# Stepwise mutation of an antibody Fv against an IS200-like transposase domain

A tyrosine on a helix, flanked in sequence by lysines and glutamines, marks the site addressed here. The target is a transposase IS200-like domain-containing protein from Acidobacteriota, and the binder is an antibody Fv. All structures and outcomes are computational predictions, and none has been tested experimentally.

Target sequence: MSIRVYSEINLHITWHTKDSLPFINAELRPKLYAFVKNKIVETDGVFFHGIGGIETHVHIAVSVRPSLHLDEWIGQLKGSSSYAMGKRLQWQHGYGVVSFGTRDLPWVLDYIKNQEEHHKRGLIHERLERIGE

Starting design: VH: EVQLLESGGGLVQPGGSLRLSCAASGFRFSYHNMDWVRQAPGKGLEWVSGIGDDGLIKVYADSVKGRFTISRDNSKNTLYLQMNSLRAEDTAVYYCTRRSWGDDYEYIVWGQGTTVTVSS VL: DIQMTQSPSSLSASVGDRVTITCQASQDIISNLNWYQQKPGKAPKLLIYDASKLQTGVPSRFSGSGSGTDFTFTISSLQPEDIATYYCQQDDTNKETFGGGTKVEIK

A model of the two together, with the target as the first chain:
Amino acid sequence: MSIRVYSEINLHITWHTKDSLPFINAELRPKLYAFVKNKIVETDGVFFHGIGGIETHVHIAVSVRPSLHLDEWIGQLKGSSSYAMGKRLQWQHGYGVVSFGTRDLPWVLDYIKNQEEHHKRGLIHERLERIGE
Amino acid sequence: EVQLLESGGGLVQPGGSLRLSCAASGFRFSYHNMDWVRQAPGKGLEWVSGIGDDGLIKVYADSVKGRFTISRDNSKNTLYLQMNSLRAEDTAVYYCTRRSWGDDYEYIVWGQGTTVTVSS
Amino acid sequence: DIQMTQSPSSLSASVGDRVTITCQASQDIISNLNWYQQKPGKAPKLLIYDASKLQTGVPSRFSGSGSGTDFTFTISSLQPEDIATYYCQQDDTNKETFGGGTKVEIK
């Protein structure tokens, strides 16, 4: 831990279930979200803001320190969550990560919280839904 | 460089005990789910046991359940297999493996194995 | 637990031959099946994952297909370096069981 570093790094992270299959059903979703939240809260250098999604993907908002090995840490979240759910859900390779300014946090959290409505009405934020390429 | 190095194998009498170790290096050990896989002489591969990255969720093959205990010490980057009540059919090469991260199969890694012989 | 039935247990073929190995799961595992190659005295090497996807650095003569319970591994043109034992493995559950293996030899 370095106390000589000021950082303000806010990230929106998203990844999909394998083949976009609807693994994250109503019974699994609260267990998955609780597990992922707890895993994030226990991670030094990461501050949890929110988690949401629909049956086929998740969205997570966090603030992170510069020393976080982001690619490896996201891999841990995906691998650990799939294992903990007994492989009742499986993840697709890849993820999307975008940064956002701290003043946008309320808007990002609202987007994450209302994922079902946004996807149903076609009110998709392209930048936050992007994975790969 | 990612490495998994098994140790602790040897000759033991039926009913005896051994503890296998797997020293991990070159990666963040605490981020990965791990397994033990064995292979009896002249036989196929048999999955033995698996453990989650934080050591809380452990699974076992029916053939070893109640006799073997998988564990890990993330502060020492080491995976363990405590084998009790050993039988002749436990004779095998035991491999330590790093599991895939979901659909990311580039993370699968195998050790070289350590030999356990259970004989009177 | 998921049982993996692999056949044949051994085969002999000539260089250049097409080799086919099958694997049957005791329950639906979707596409959660891997194929490994093992040469004597060596740790297994992953060739195919997710039933049909080729691992990095694996020659294109190796392929896999299938879904559900029935899976096929194919070497399109057998080479001398392909002498090995091949194993299927399911990873649909945390108990990642293997098939019995197929020993491939050059005639």
């Amino acid at each position: 831990m370095s106390i000589r570093v000021y950082s303000e790094i806010n990230l929106h992270i998203t990844w999909h279930t394998k083949d976009s299959l609807p693994f994250i059903n109503a019974e699994l979703r609260p267990k998955l979200y609780a597990f992922v939240k707890n895993k994030i809260v226990e991670t030094d250098g990461v501050f949890f803001h929110g988690i949401g999604g629909i049956e086929t993907h998740v969205h997570i908002a966090v603030s992170v320190r510069p020393s976080l090995h982001l690619d490896e840490w996201i891999g841990q979240l995906k691998g650990s969550s799939s294992y903990a759910m007994g492989k009742r859900l499986q993840w697709q390779h890849g993820y999307g990560v975008v940064s956002f300014g701290t003043r946008d946090l309320p808007w990002v959290l609202d987007y994450i919280k209302n994922q079902e409505e946004h996807h149903k009405r076609g009110l998709i934020h392209e930048r936050l839904e992007r994975i790969g390429e | 460089e990612v490495q998994l190095l098994e140790s602790g194998g040897g000759l033991v009498q039926p009913g005896g005990s051994l503890r296998l170790s797997c020293a991990a290096s070159g990666f963040r050990f605490s981020y990965h789910n791990m397994d033990w896989v064995r292979q009896a002489p002249g036989k196929g591969l048999e999955w033995v046991s698996g453990i989650g990255d934080d050591g809380l969720i452990k699974v076992y093959a029916d053939s070893v359940k109640g006799r073997f205990t998988i564990s890990r010490d993330n502060s020492k980057n080491t995976l363990y297999l405590q084998m009790n009540s050993l039988r002749a059919e436990d004779t095998a090469v035991y491999y330590c493996t790093r599991r895939s991260w979901g659909d990311d199969y580039e993370y699968i890694v195998w050790g070289q194995g350590t030999t356990v012989t259970v004989s009177s | 637990d998921i049982q993996m039935t692999q056949s044949p247990s051994s085969l002999s073929a000539s260089v250049g031959d097409r080799v086919t190995i099958t694997c049957q799961a005791s329950q639906d595992i979707i596409s959660n099946l891997n194929w490994y190659q093992q040469k004597p005295g060596k740790a297994p090497k992953l060739l195919i994952y997710d039933a049909s996807k080729l691992q990095t650095g694996v020659p294109s003569r190796f392929s896999g297909s299938g879904s559900g319970t029935d899976f096929t591994f194919t070497i399109s043109s057998l080479q001398p370096e392909d002498i090995a034992t091949y194993y299927c493995q399911q990873d649909d559950t945390n108990k990642e069981t293997f098939g019995g293996g197929t020993k491939v030899e050059i005639k």

Binder residues carry the prefix HC (heavy chain) or LC (light chain), and residues without a prefix belong to the target. Numbering is sequential along each chain and follows no antibody scheme.

In the starting model, the tyrosine, Y83, meets all three heavy-chain CDRs and CDR-L3. CDR-H1 also covers target H69, E72, W73 and Q76, while acidic binder side chains pair with target K18, K39 and K87. Each step is made on, and compared with, the best design so far, called the reference.

## 1. HC D53K

In mutant HC D53K, predicted target binding is diminished. HC D53 forms a salt bridge with target K39 and hydrogen bonds to Q76 and S80. The lysine finds no lasting partner, and the Fv adopts a different pose. Placing a positive charge near K39 probably turns attraction into repulsion. The starting design remains the reference.

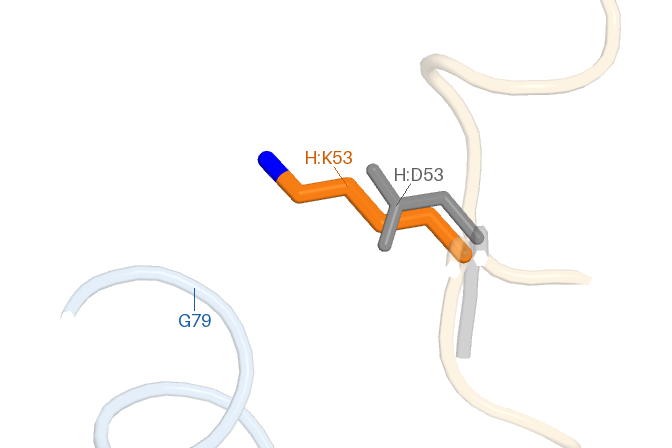
HC D53K near target G79, with the old binder overlaid on the new pose, the old side chain in gray, the new one in orange and the target in blue. In every panel, a dashed line is a polar contact in that particular model; the discussion ignores those that don't recur across predictions.

## 2. HC Y31R and HC G102H

The combined HC Y31R and HC G102H change is predicted to hurt binding severely. HC Y31 lies against target E72, W73 and Q76, whereas the arginine only grazes G75. HC G102 brushes G79, and the histidine makes no persistent contact.

The pose shifts: HC R28 loses E72 and HC S30 loses Q76, while the light chain gains contacts with K87 and R88. Loss of aromatic packing is a plausible cause, but the two mutations are not separated. Neither is kept.

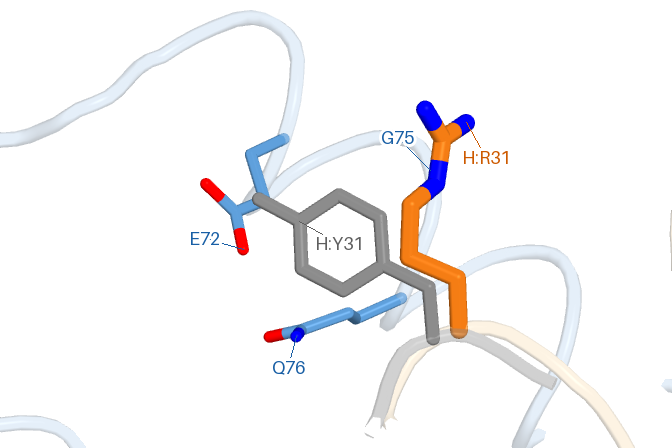
HC Y31R with target E72, G75 and Q76, the old binder overlaid on the new pose.

## 3. HC N33I

Following HC N33I, predicted affinity increases relative to the reference. The asparagine rests against target Y83 and hydrogen bonds to the backbone of G79. Isoleucine keeps the ring contact and gives up the bond. Nearby, HC I57 gains a backbone hydrogen bond to Y83, and HC D53 loses its bond to S80.

A branched hydrocarbon probably suits the tyrosine ring better than an amide, which must shed water on burial. HC N33I is carried forward in the new reference.

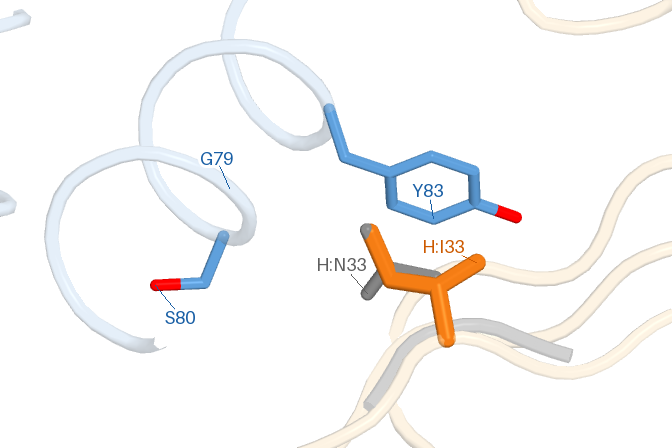
HC N33I with target G79, S80 and Y83.

## 4. HC G52F and LC D50E

With HC G52F and LC D50E introduced, modelled affinity falls sharply. The glutamate retains the salt bridge to target K18. The phenylalanine presses on Y83 and A84, where glycine only skims Y83, but the pose shifts and the backbones of HC G50, HC I51 and HC I57 lose their hydrogen bonds to Y83.

New contacts elsewhere with Y83 and R88 do not compensate. The rigid ring may pry Y83 away from CDR-H2, although a contribution from LC D50E cannot be excluded. Both mutations are dropped.

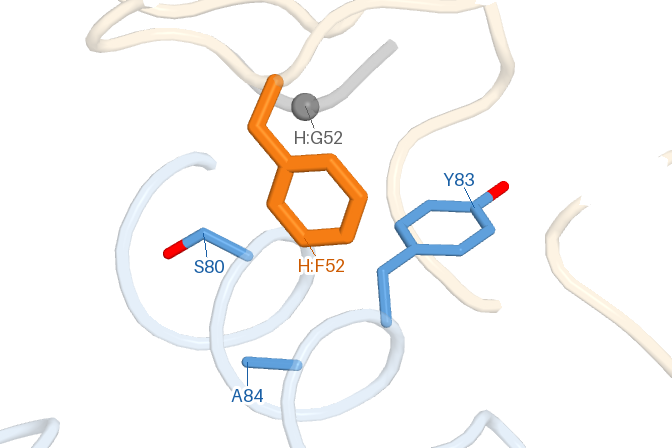
HC G52F with target S80, Y83 and A84.

## 5. HC G52M

In mutant HC G52M, computed target binding is preserved. Methionine extends the faint glycine contact into packing against target F35, Y83 and A84. Contacts with K78 and Q90 appear elsewhere, while HC I57 loses its backbone bond to Y83 and HC R28 its packing on E72. A flexible side chain appears to fit here, with gains and losses roughly cancelling. The reference is unchanged.

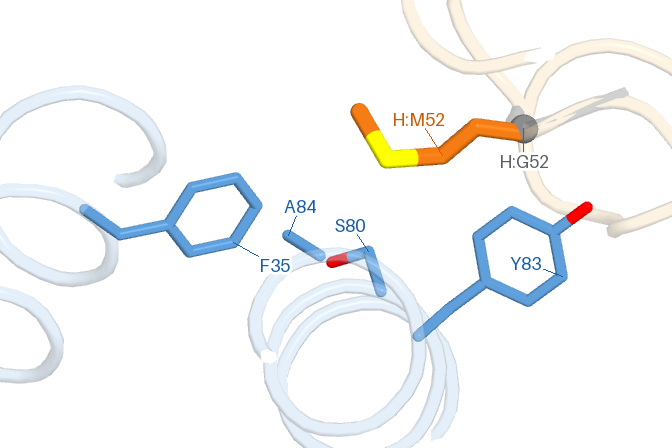
HC G52M with target F35, S80, Y83 and A84.

## 6. HC I57R

The HC I57R change is predicted to be neutral for binding. Like isoleucine, arginine lies along target Y83 and A84 and bonds to Y83 through its main chain. It adds a hydrogen bond to the A84 backbone, while HC D54 loses its salt bridge with K39. The aliphatic stem of arginine probably stands in for isoleucine. The mutation is not retained.

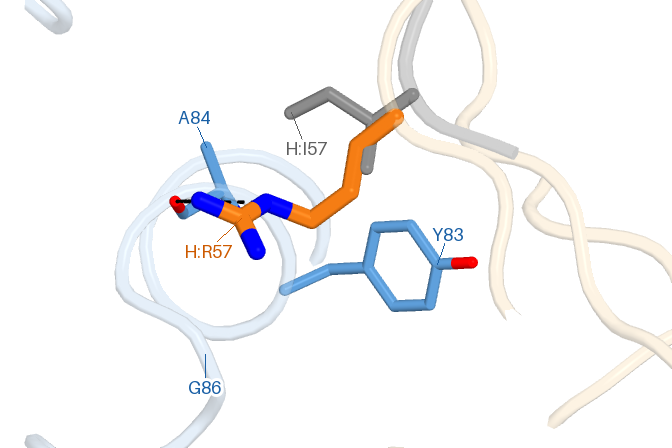
HC I57R with target Y83, A84 and G86.

## 7. HC I57Y

Following HC I57Y, expected affinity is maintained at the reference level. Tyrosine reproduces the packing against target Y83 and A84 and the backbone bond to Y83, and LC D92 gains a backbone bond to Q90. The larger ring seems to offer little that isoleucine does not already supply, and the reference stands.

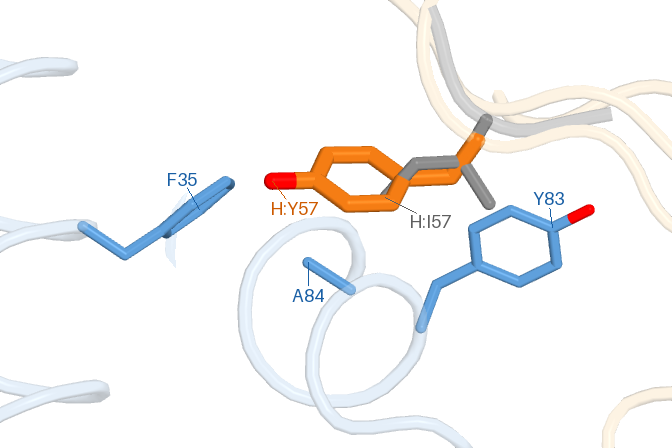
HC I57Y with target F35, Y83 and A84.

## 8. HC G52N

With HC G52N introduced, predicted affinity holds steady. Asparagine contacts target Y83 more fully than glycine does, but the HC D54 salt bridge to K39 and the HC I57 backbone bond to Y83 disappear. As with methionine, the added packing may be offset by small disturbances in the loop. Glycine is retained.

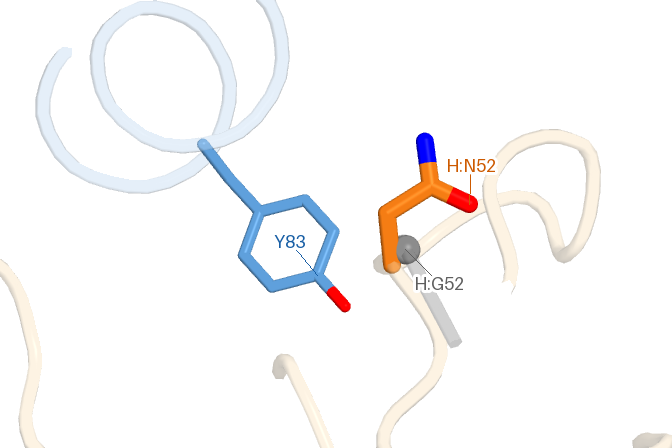
HC G52N with target Y83.

## 9. HC D53Y and HC I57M

The paired HC D53Y and HC I57M change greatly hurts predicted binding. The Fv cannot be placed reliably on the target, so its new contacts cannot be interpreted. In the reference, HC D53 engages K39 and Q76, and HC I57 lies on Y83 and A84. Earlier steps make the lost aspartate the likelier cause, though this pair alone does not establish it. Neither mutation is kept.

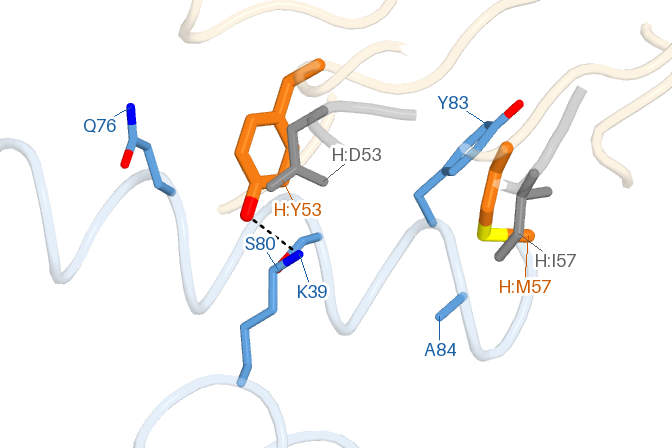
HC D53Y and HC I57M with target K39, Q76, S80, Y83 and A84.

## 10. HC R28K and LC N94S

Following HC R28K and LC N94S, computed affinity decreases. HC R28 lies against target H69 and E72, hydrogen bonding to the first and forming a salt bridge with the second. Lysine sustains none of this despite its equal charge. LC N94 contacts Y83 and bonds to its backbone, whereas serine only brushes Y83, G86 and K87.

The flat guanidinium group, the reach of the amide or both may matter. The reference is unchanged.

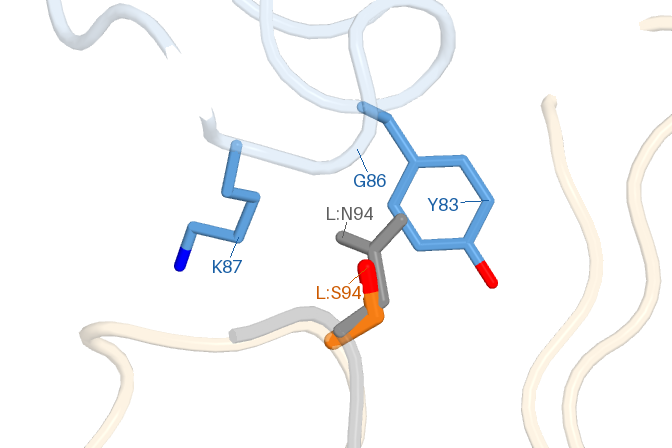
LC N94S with target Y83, G86 and K87.

## 11. HC S30N and HC Y31F

In the mutant carrying HC S30N and HC Y31F, modelled binding is preserved. The backbone bond from HC S30 to target Q76 gives way to a marginal contact. Phenylalanine still covers E72 and Q76, though no longer W73, suggesting that the ring matters more than the hydroxyl at HC 31. The pair is not carried forward.

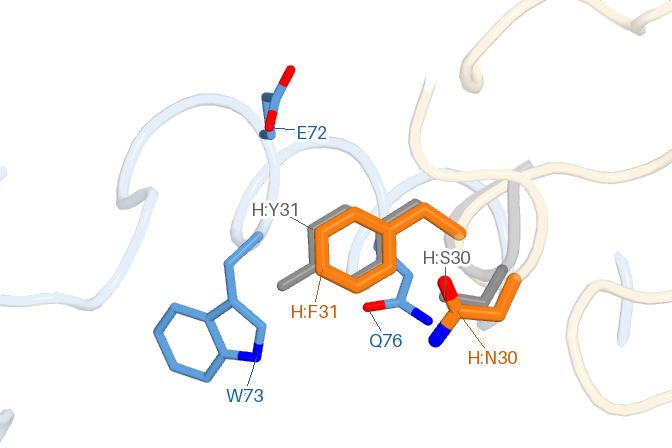
HC Y31F and HC S30N with target E72, W73 and Q76.

## 12. HC D53S

The HC D53S change is predicted to hurt binding badly. Serine stays at the edge of contact with target K39, Q76 and S80, without the salt bridge to K39 or the hydrogen bond to Q76. Because serine adds neither bulk nor positive charge, the loss points to the carboxylate itself. The aspartate stays.

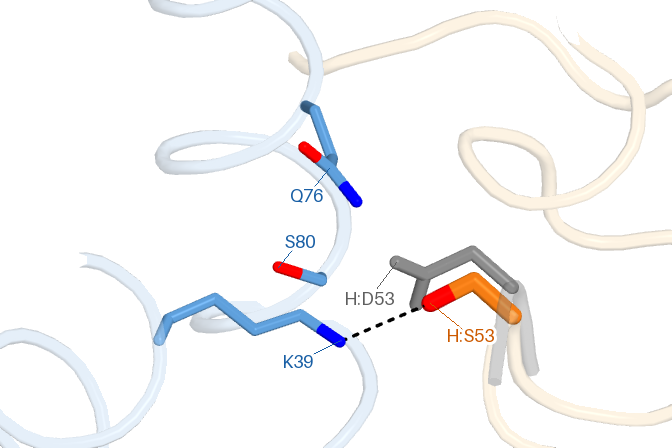
HC D53S with target K39, Q76 and S80.

## 13. HC I57D and LC N32Y

Following HC I57D and LC N32Y, predicted affinity is maintained. The aspartate keeps the backbone bond and packing with target Y83 but releases A84. At LC 32, hydrogen bonds to K18 and Q90 are exchanged for packing against K18, R88 and Q90 and a bond to the R88 backbone.

Elsewhere, the light chain gains contacts with F23 and R88, while HC D54 loses its bridge to K39 and LC S31 its bond to K18. These exchanges may balance, and neither mutation is adopted.

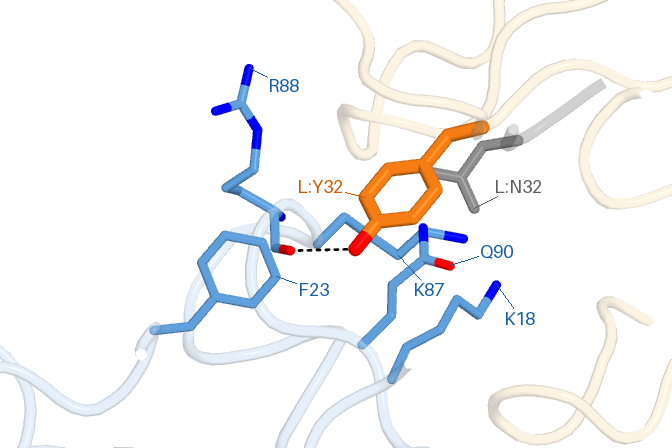
LC N32Y with target K18, F23, K87, R88 and Q90.

## 14. HC I57F

With HC I57F introduced, computed affinity holds steady. Phenylalanine preserves the packing against target Y83 and A84 and the backbone bond to Y83. That bond requires no particular side chain, which may explain the tolerance of this position. The reference keeps isoleucine.

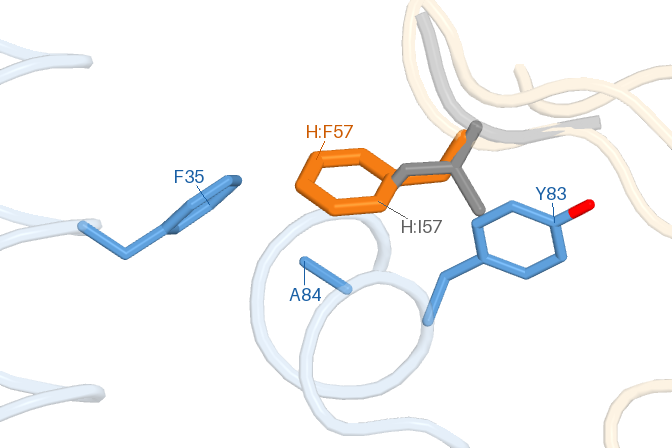
HC I57F with target F35, Y83 and A84.

## 15. HC W101N and LC I30R

In the mutant carrying HC W101N and LC I30R, predicted binding is enhanced. HC W101 lies across target E72, G75 and Q76, and asparagine replaces that packing with a hydrogen bond to the G75 backbone. LC I30 has no consistent partner, whereas arginine bonds to the backbone of K87. HC D103 also gains a salt bridge with K78 and a backbone bond to H93.

Glycine leaves the helix backbone accessible, which may suit a small amide, and the length of arginine probably lets it span the gap to K87. Neither mutation can be credited alone, and both enter the new reference.

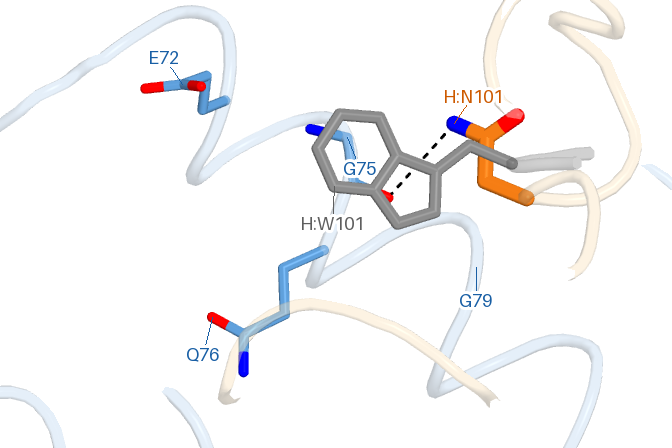
HC W101N with target E72, G75, Q76 and G79.

## 16. HC D53Y

The HC D53Y change strongly hurts modelled binding. Tyrosine spreads over target Q76, G79 and S80 and bonds to the S80 backbone, but forfeits the K39 salt bridge and the Q76 hydrogen bond. HC S30 and HC G50 lose backbone bonds to Q76 and Y83, respectively, and HC Y31 leaves W73. Added surface apparently cannot replace the charge pair, and this mutation could suffice to explain step 9. It is discarded.

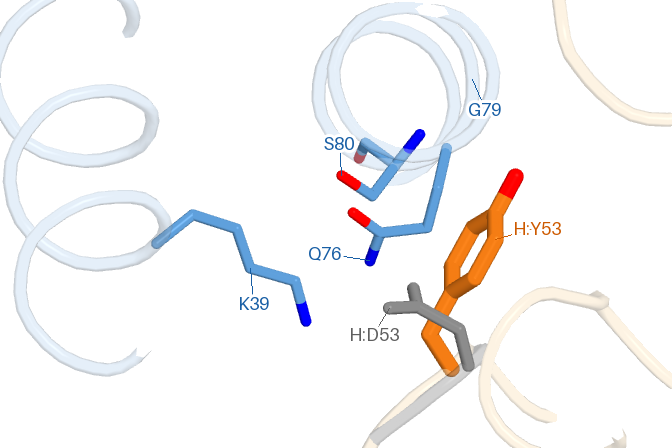
HC D53Y with target K39, Q76, G79 and S80.

## Final design and preferences of the target

The best design is the reference from step 15. It carries HC N33I, HC W101N and LC I30R, has a confidently modelled interface, and is predicted to bind better than the start.

Final design: VH: EVQLLESGGGLVQPGGSLRLSCAASGFRFSYHIMDWVRQAPGKGLEWVSGIGDDGLIKVYADSVKGRFTISRDNSKNTLYLQMNSLRAEDTAVYYCTRRSNGDDYEYIVWGQGTTVTVSS VL: DIQMTQSPSSLSASVGDRVTITCQASQDIRSNLNWYQQKPGKAPKLLIYDASKLQTGVPSRFSGSGSGTDFTFTISSLQPEDIATYYCQQDDTNKETFGGGTKVEIK

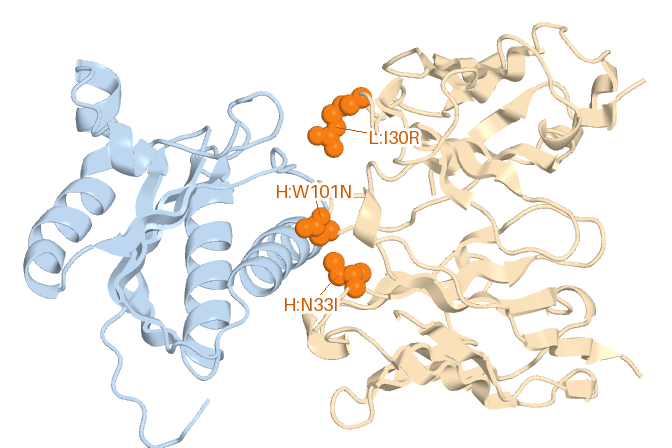
The whole final complex, with the target in pale blue, the binder in pale orange and the side chains that differ from the start as orange spheres.

The predictions favor a binder that surrounds target Y83, with a hydrophobic isoleucine at HC 33 and the CDR-H2 backbone close enough to hydrogen bond. They most clearly favor aspartate at HC 53, facing K39 and Q76, since lysine, serine and tyrosine all fare worse. The neighbouring HC D54 salt bridge appears more dispensable.

On the evidence of paired mutations, they also favor an aromatic ring at HC 31, arginine at HC 28 with asparagine at LC 94, and asparagine at HC 101 with arginine at LC 30, the last pair bonding to the target backbone. Acidic partners for K18, K78 and K87 are present in the final model, though their removal is untested.

HC 57 accepts varied side chains, and HC 52 accepts methionine or asparagine, without predicted gain. The changes to avoid are removal of the HC 53 carboxylate and, less certainly, loss of the HC 31 ring or a bulky ring at HC 52 that displaces Y83 from the CDR-H2 backbone.